# Designing a Minibinder Against NusB

The target was NusB, a bacterial transcription antitermination protein, from an unclassified member of Candidatus Fermentibacteria. All structures and binding effects described here were computed rather than measured.

Target sequence: MGVRNRARKFLLQARYAAMMNGDPLDNNLETLGLSARFAPPERLWIAGIARAVTENIERIDGLIEGCLENWRLERLNPLSRLLIEQALAEVLYTGTDAPVAIDEAVELAREFEGDEAAGFVNAVLDRAIASAGRPS

Starting design, a 90-residue minibinder: RRDREARYLREELAALKEYIDILKRYIPPLQRFIRRFPRFVRPGDDDDDDDKPEILEFLQEFLLDLIQVLMKPEAAYRRLKAEYRALVAA

Structure prediction before any mutation:
């Protein structure tokens, strides 16, 4: 597994822990060993995505809800929601190419949730990224 | 027949939930211990040795492994619960 893919998985696990314990994401990143597990460039990259998702969560969740039509965001599987949120933040605010971020989020969804969830994550990310690029 | 299937799914859901609850019981105390671990290591103390950073890294890796182990059973629980709800609604 490449360093960036290890970093994406680590961030997902930290966000899952934060959801579970209610502590700030930055605290969860340090508790899980951000400094011990990653060299400085990857630490900064992880922190950049973490900041992007935290600071832009309302826009990100709004884009996701727009893709779900009459489906409420709260009805999503929590892992799928965390994955979609994280991948959108990476694409929209850190400059990762959309196909790269989507492929990696889909692979994580397949690993933890299976093929149906992977397909759902793919479809929502495709639509949400296209929506974010539309002029007003 | 649907009653038997529904009872089987309820039993599977209960067993899976108990497993998830056991994992959740141990993760928060470990997180709190790791967060406080630097308080047990002070510069210049007699118990300051080279193994303490390695112990912290081991505990952090163990915690990360526990979280990863928890993530799959919770996803499975949600899938089975949806299946159960569909069964009893039909």
């Amino acid at each position: 597994m490449g360093v960036r893919n290890r970093a994406r998985k680590f961030l997902l696990q930290a966000r899952y822990a934060a959801m579970m314990n209610g502590d700030p994401l930055d605290n969860n990143l340090e508790t899980l060993g951000l400094s011990a597990r990653f060299a400085p460039p990857e630490r900064l990259w992880i922190a950049g995505i973490a900041r992007a998702v935290t600071e832009n969560i309302e826009r990100i969740d709004g884009l996701i809800e727009g893709c779900l039509e009459n489906w409420r965001l709260e009805r999503l599987n929590p892992l799928s929601r965390l994955l979609i949120e994280q991948a959108l933040a990476e694409v929209l605010y850190t400059g990762t190419d959309a196909p790269v971020a989507i492929d990696e989020a889909v692979e994580l969804a397949r690993e933890f949730e299976g093929d149906e969830a992977a397909g759902f994550v793919n479809a929502v990310l495709d639509r949400a990224i296209a929506s974010a690029g539309r002029p007003s | 027949r649907r009653d038997r299937e529904a009872r089987y799914l309820r039993e599977e859901l209960a067993a899976l939930k108990e497993y998830i609850d056991i994992l959740k019981r141990y993760i928060p105390p470990l997180q709190r211990f790791i967060r406080r671990f630097p308080r047990f290591v002070r510069p210049g103390d007699d118990d300051d040795d080279d193994d303490k950073p390695e112990i912290l890294e081991f505990l952090q890796e163990f915690l990360l492994d526990l979280i990863q182990v928890l993530m799959k059973p919770e996803a499975a629980y949600r899938r089975l619960k949806a299946e159960y709800r569909a069964l009893v609604a039909a």

The binder met a largely helical surface with two helices of its own. On the first, Ile27 rested against target Met20, and Gln31 hydrogen-bonded to target Asn21. On the second, Leu63, Leu64 and Ile67 gathered around target Leu32, while Met71 lay among target Leu12, Gln13, Tyr16, Leu79 and Phe112. Binder Gln68 and Glu74 added hydrogen bonds to target Gln13 and Tyr16, respectively.

## Variant 1

Once Ile27 to Leu and Leu64 to His were made, the predicted interaction was severely undermined. No reliable pose emerged, and the starting design remained the current lead. Ile27 had touched target Met20, and Leu64 had sat among target Phe10, Gln13, Leu32 and Arg37. A polar ring may suit that partly greasy pocket poorly, although the swaps were not tested separately.

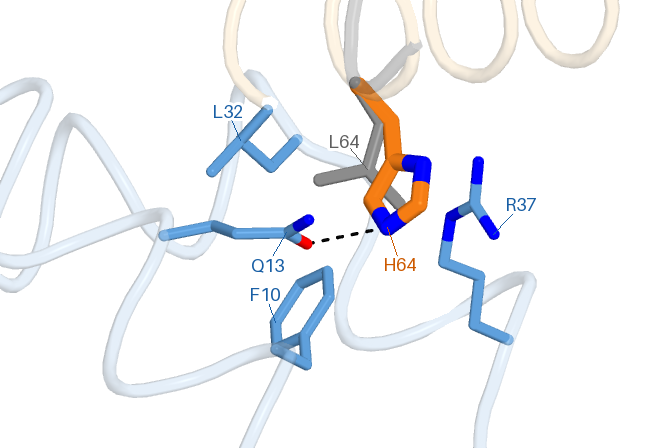
Leu64 to His beside target Phe10, Gln13, Leu32 and Arg37, with the old side chain gray, the new one orange and target residues blue. These views use one predicted model apiece and draw its polar contacts as dashes; the text counts only contacts that most of the models share.

## Variant 2

For the Glu74 to Asp variant, predicted affinity rose, making it the current lead. Aspartate kept the hydrogen bond to target Tyr16 and also settled against that residue. Being one methylene shorter, it may have held the same acidic group in place with less flexibility.

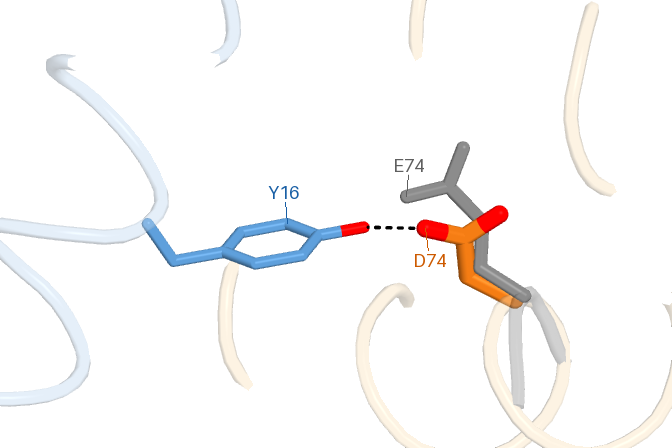
Glu74 to Asp, with target Tyr16.

## Variant 3

With Arg35 to Phe, Glu61 to Arg, Leu64 to His and Asp74 to Pro, binding was expected to decrease sharply, so the current lead stood. The complex could not be modelled reliably, and several causes were plausible. Phenylalanine could not keep Arg35's salt bridge to target Asp23, Arg61 brought like charge near target Arg37, and histidine again occupied the Leu64 pocket. Proline removed the group bonding to target Tyr16 and could have disrupted the helix.

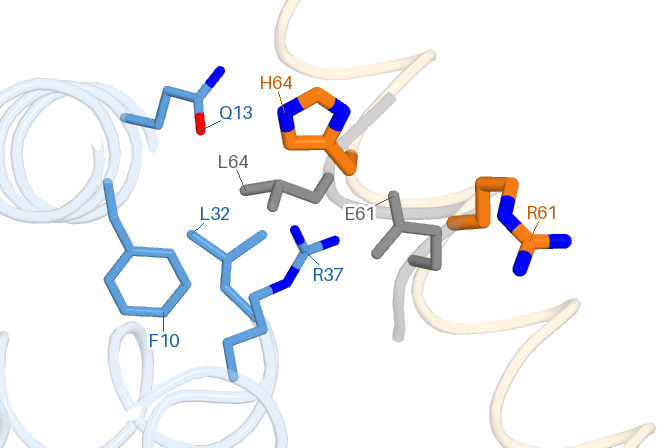
Leu64 to His and Glu61 to Arg, with target Phe10, Gln13, Leu32 and Arg37.

## Variant 4

Predicted binding after Glu61 to Ala and Leu63 to Ala improved, and both swaps were carried forward. Position 61 only grazed target Arg37 before and after, while position 63 gave up most of its contact with target Leu32. Elsewhere, binder Pro28 reached target Asn21, Gln31 gained a hydrogen bond to target Thr31, and Ile67 met target Ala17. Trimming the side chains may have let the helices seat better.

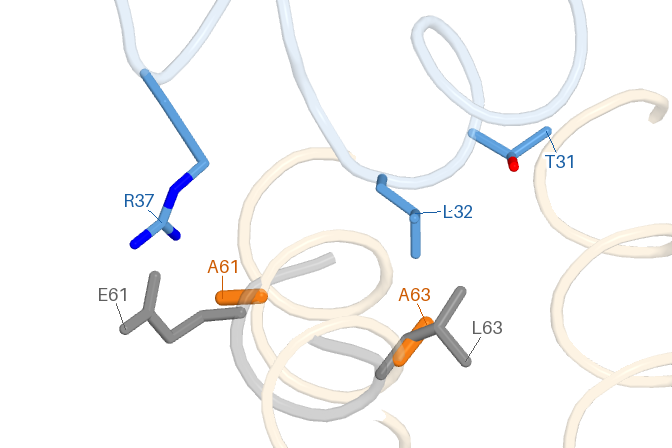
Leu63 to Ala and Glu61 to Ala, with target Thr31, Leu32 and Arg37.

## Variant 5

Once Gln68 to Asp was made, the modelled interaction weakened, and the swap was dropped. Aspartate retained the hydrogen bond to target Gln13 and the contact with target Phe112, even adding a salt bridge to target Lys9. However, binder Gln60 lost its bond to the backbone of target Glu30, Ile67 left target Ala17, and Met71 left target Leu12. The new charge pair apparently did not repay the poorer fit elsewhere.

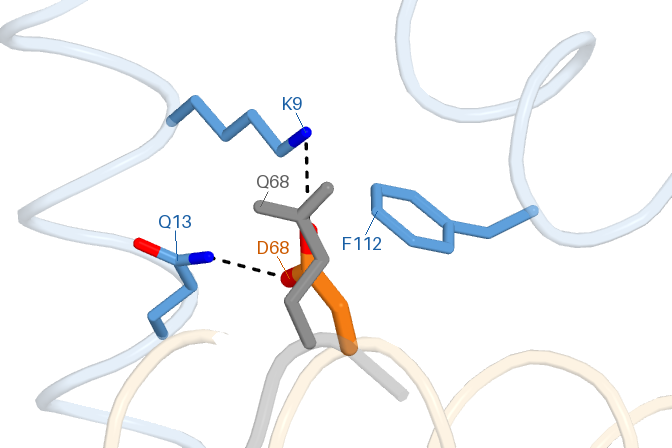
Gln68 to Asp, with target Lys9, Gln13 and Phe112.

## Variant 6

For the variant combining Gln31 to Trp, Glu57 to Arg, Leu64 to Phe and Ile67 to Asn, predicted affinity fell steeply. It gave no dependable pose and was set aside. Tryptophan could hardly reproduce Gln31's hydrogen bonds to target Asn21, Asn28 and Thr31. Phenylalanine added bulk and asparagine added polarity around target Leu32, while arginine reversed the charge beside target Ala36. Any of these might have contributed.

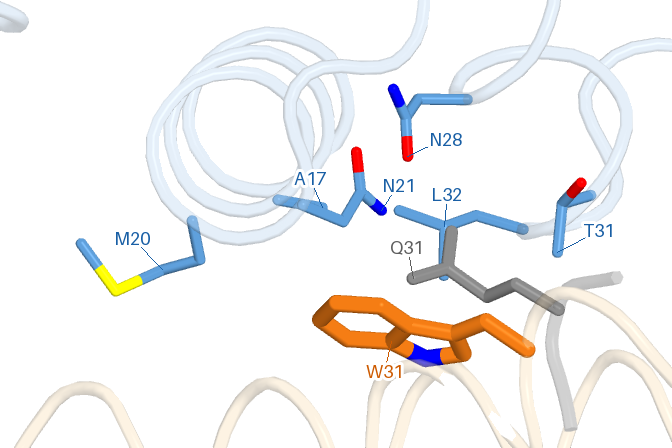
Gln31 to Trp, with target Ala17, Met20, Asn21, Asn28, Thr31 and Leu32.

## Variant 7

With Ile67 to Val and Asp74 to Tyr, binding was expected to decrease, leaving the current lead unchanged. Valine still touched target Gln13 but no longer reached target Ala17 or Leu32. Tyrosine lost the hydrogen bond to target Tyr16 and merely brushed that residue and target Pro78. Binder Gln60 gained contact with target Thr31, which apparently did not compensate.

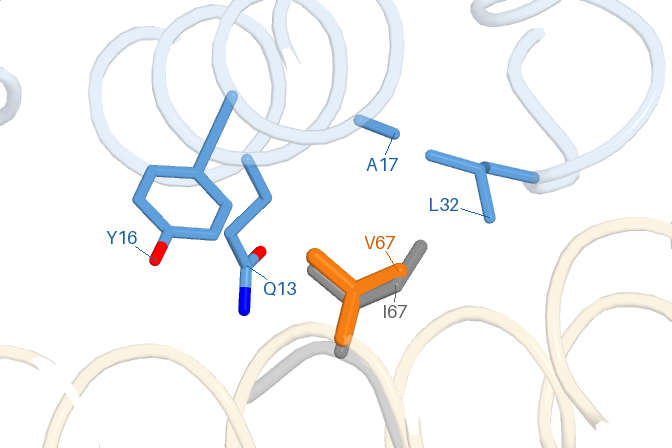
Ile67 to Val, with target Gln13, Tyr16, Ala17 and Leu32.

## Variant 8

Computed binding after Arg35 to Asn and Arg78 to Lys deteriorated, and neither swap was kept. In the current lead, Arg35 hydrogen-bonded to target Asn27 and leaned on target Thr31; the shorter asparagine kept only the Thr31 contact. Lys78 stayed against target Pro78 and also touched target Asn77. Lost reach at position 35 seemed the likelier cause, though it was not isolated.

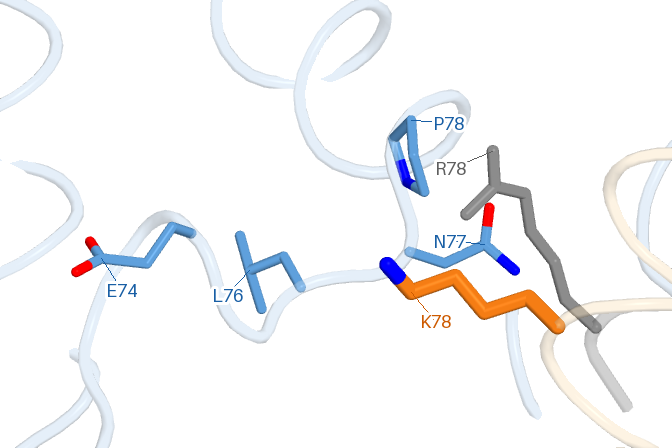
Arg78 to Lys, with target Glu74, Leu76, Asn77 and Pro78.

## Variant 9

Once Leu64 to Val, Ile67 to Val, Gln68 to His and Arg78 to His were made, the predicted interaction strengthened, giving a new current lead. Val64 kept target Phe10, Gln13 and Leu32 but released Arg37, and Val67 retained only target Gln13. His68 preserved glutamine's hydrogen bond to target Gln13 and its contact with Phe112, while His78 stayed on target Pro78.

Binder Ala75 also gained a backbone hydrogen bond to target Asn77. Smaller side chains may have allowed the helix to settle differently, but no single swap could be credited. Val67 had also appeared in the weaker variant 7, so its effect had to be read alongside its companions.

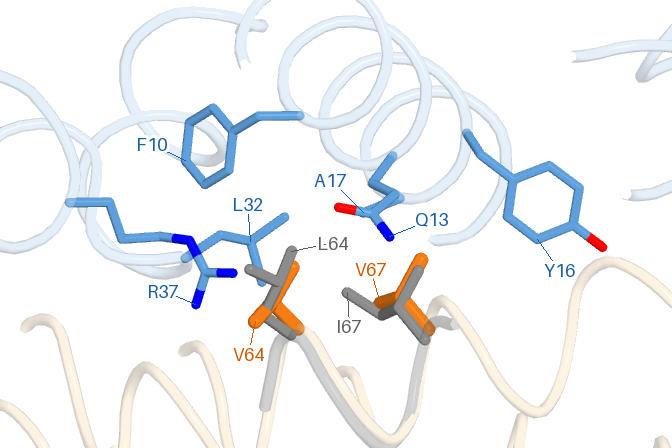
Leu64 to Val and Ile67 to Val, with target Phe10, Gln13, Tyr16, Ala17, Leu32 and Arg37.

## Variant 10

For the Ala75 to Gly and Ala82 to Ser variant, predicted affinity dropped far below that of the current lead, which was retained. No trustworthy pose was found. Ala82 had made no steady contact with the target, whereas Ala75 supplied the backbone bond to target Asn77, making it the stronger suspect.

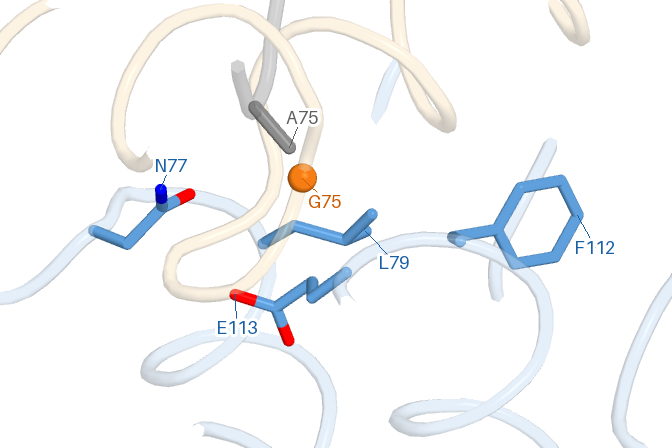
Ala75 to Gly, laid onto the earlier design's pose, with target Asn77, Leu79, Phe112 and Glu113.

## Variant 11

With Asp21 to Ala, Gln31 to Ile, Lys72 to Arg and Ala75 to Gly, binding was expected to decrease greatly. The variant lacked a reliable pose and was discarded. Asp21 had no lasting target contact, and Lys72 had rested on target Phe112. Isoleucine's side chain could not hydrogen-bond to target Asn21, Asn28 or Thr31, but the recurrence of Gly75 made that cost impossible to separate.

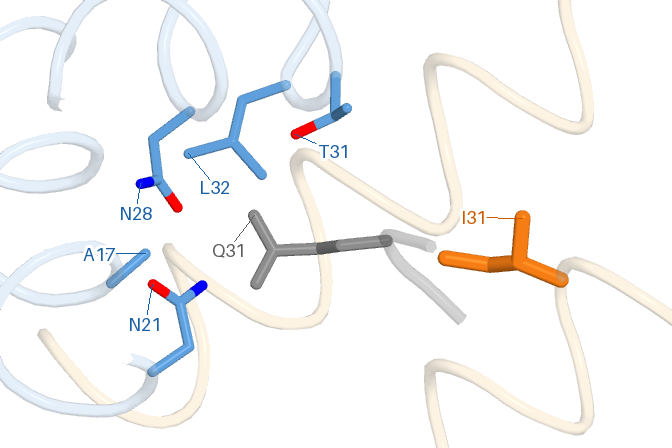
Gln31 to Ile, laid onto the earlier design's pose, with target Ala17, Asn21, Asn28, Thr31 and Leu32.

## Variant 12

Predicted binding after Pro38 to Met and Ala82 to Ser remained comparable, so the current lead stayed. Methionine reached target Glu30, where proline had made no steady contact, and position 82 remained uninvolved. Ser82 thus seemed tolerable, pointing further toward glycine as the problem in variant 10.

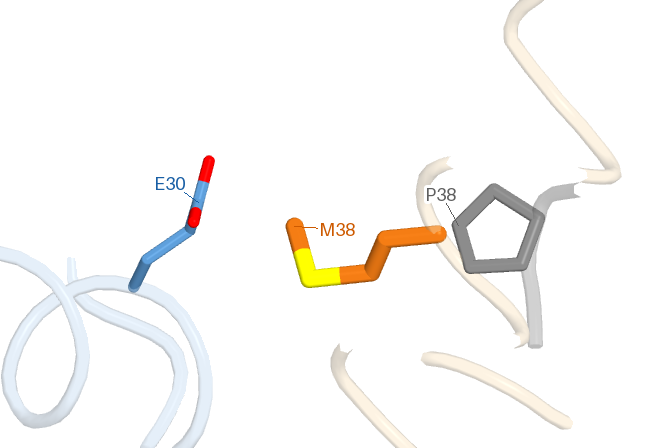
Pro38 to Met, with target Glu30.

## Variant 13

Once Pro38 to Met and Ala75 to Gly were made, the modelled interaction was badly undermined, and the pair was rejected. No dependable pose remained. Met38 had just been tolerated, so suspicion again fell on position 75, beside target Asn77.

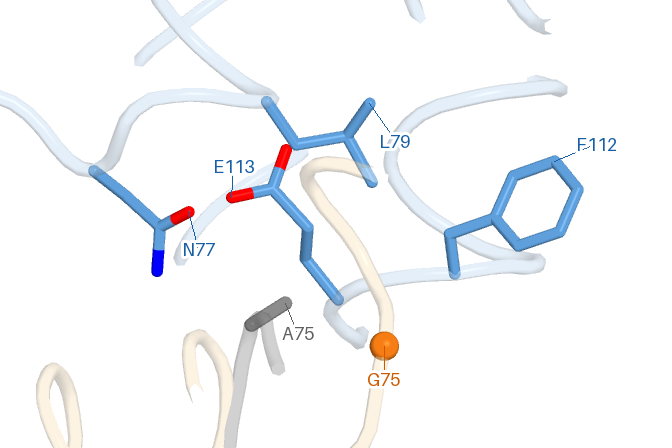
Ala75 to Gly, laid onto the earlier design's pose, near target Asn77, Leu79, Phe112 and Glu113.

## Variant 14

For Ala75 to Gly alone, predicted affinity fell drastically, and alanine was kept. This one swap sufficed to leave the binder without a reliable pose. Glycine can still form backbone hydrogen bonds, so the bond to target Asn77 did not by itself explain the result. Losing the methyl group may have loosened the helix that positioned that bond.

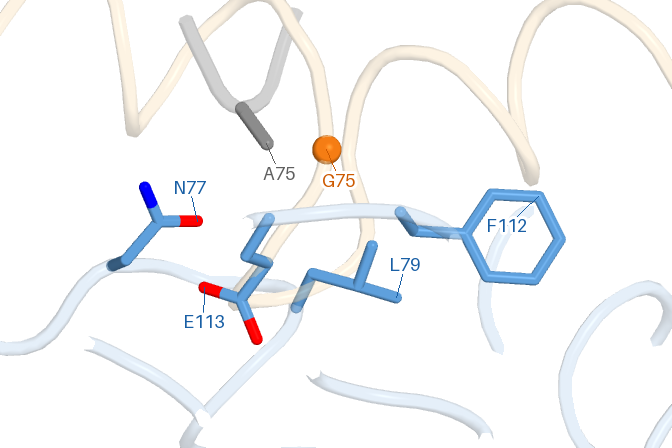
The single Ala75 to Gly swap, laid onto the earlier design's pose, with target Asn77, Leu79, Phe112 and Glu113.

## Variant 15

With Ala61 to Asp, binding was expected to stay level with the current lead, which was kept. Aspartate turned a glancing contact with target Arg37 into a salt bridge. At the edge of an interface, water competes for charged groups, which may explain why the pairing brought no clear benefit.

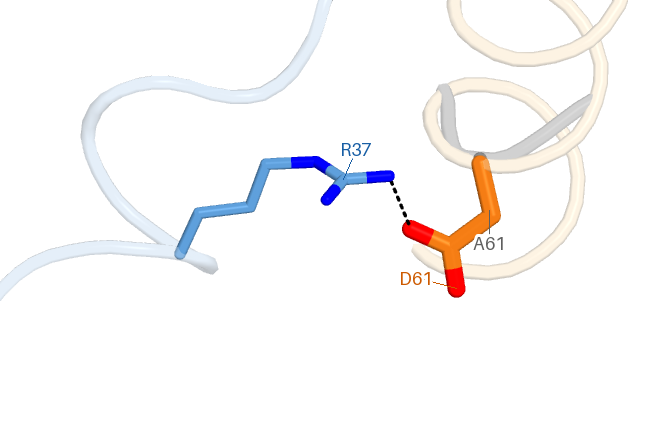
Ala61 to Asp, with target Arg37.

## Variant 16

Predicted binding after Ala63 to Leu deteriorated, so the original leucine was not restored. It pressed against target Thr31 and Leu32, which alanine had only skimmed. Meanwhile, binder Pro28 lost target Asn21, and Val64 lost target Phe10 and Gln13. The extra bulk seemed to prop the binder away, consistent with the interpretation of variant 4.

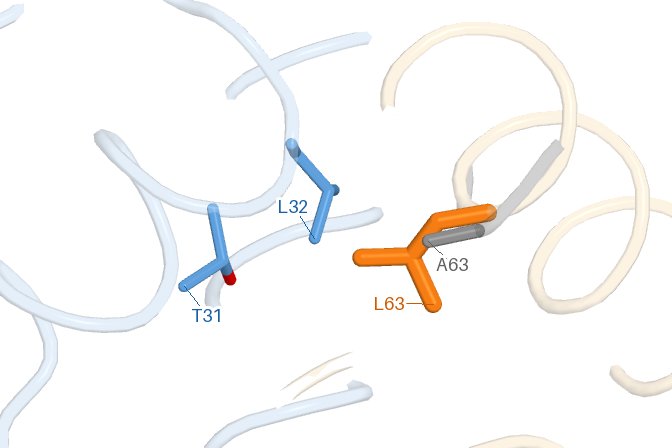
Ala63 to Leu, with target Thr31 and Leu32.

## The final design

Variant 9 was the best overall, with a confidently modelled interface and far better predicted binding than the start. It carried Glu61 to Ala, Leu63 to Ala, Leu64 to Val, Ile67 to Val, Gln68 to His, Glu74 to Asp and Arg78 to His.

Final sequence: RRDREARYLREELAALKEYIDILKRYIPPLQRFIRRFPRFVRPGDDDDDDDKPEILEFLQAFAVDLVHVLMKPDAAYHRLKAEYRALVAA

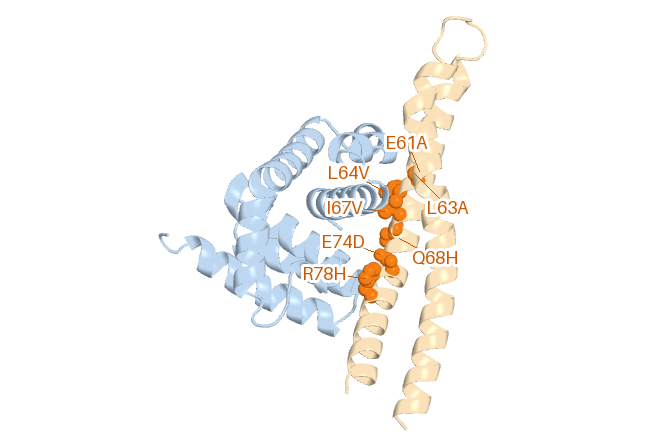
The whole final complex, with the target pale blue, the binder pale orange and side chains that differ from the start as orange spheres.

## What this target wants from a binder

The predictions favored compact nonpolar side chains along the second helix: alanine at 63 near target Leu32, and valines at 64 and 67 against target Gln13, although the valines helped only as part of a group. Binder Leu70 and Met71, never varied, covered the hydrophobic patch around target Tyr16.

Among polar contacts, they favored a short acid at 74 for target Tyr16 and an uncharged hydrogen-bonding residue at 68 for target Gln13. On the first helix, the better designs kept Gln31 for target Asn21, Asn28 and Thr31, and a long Arg35 for target Asn27 and Glu30. Positions 38, 61 and 82 appeared more permissive.

The clearest computed warning was against replacing Ala75 with glycine, followed by leucine at 63 and aspartate at 68. Rings at 64 and hydrophobic residues at 31 also looked unfavorable, though only in combinations. Overall, the predictions favored a well-seated helix over extra bulk or added salt bridges.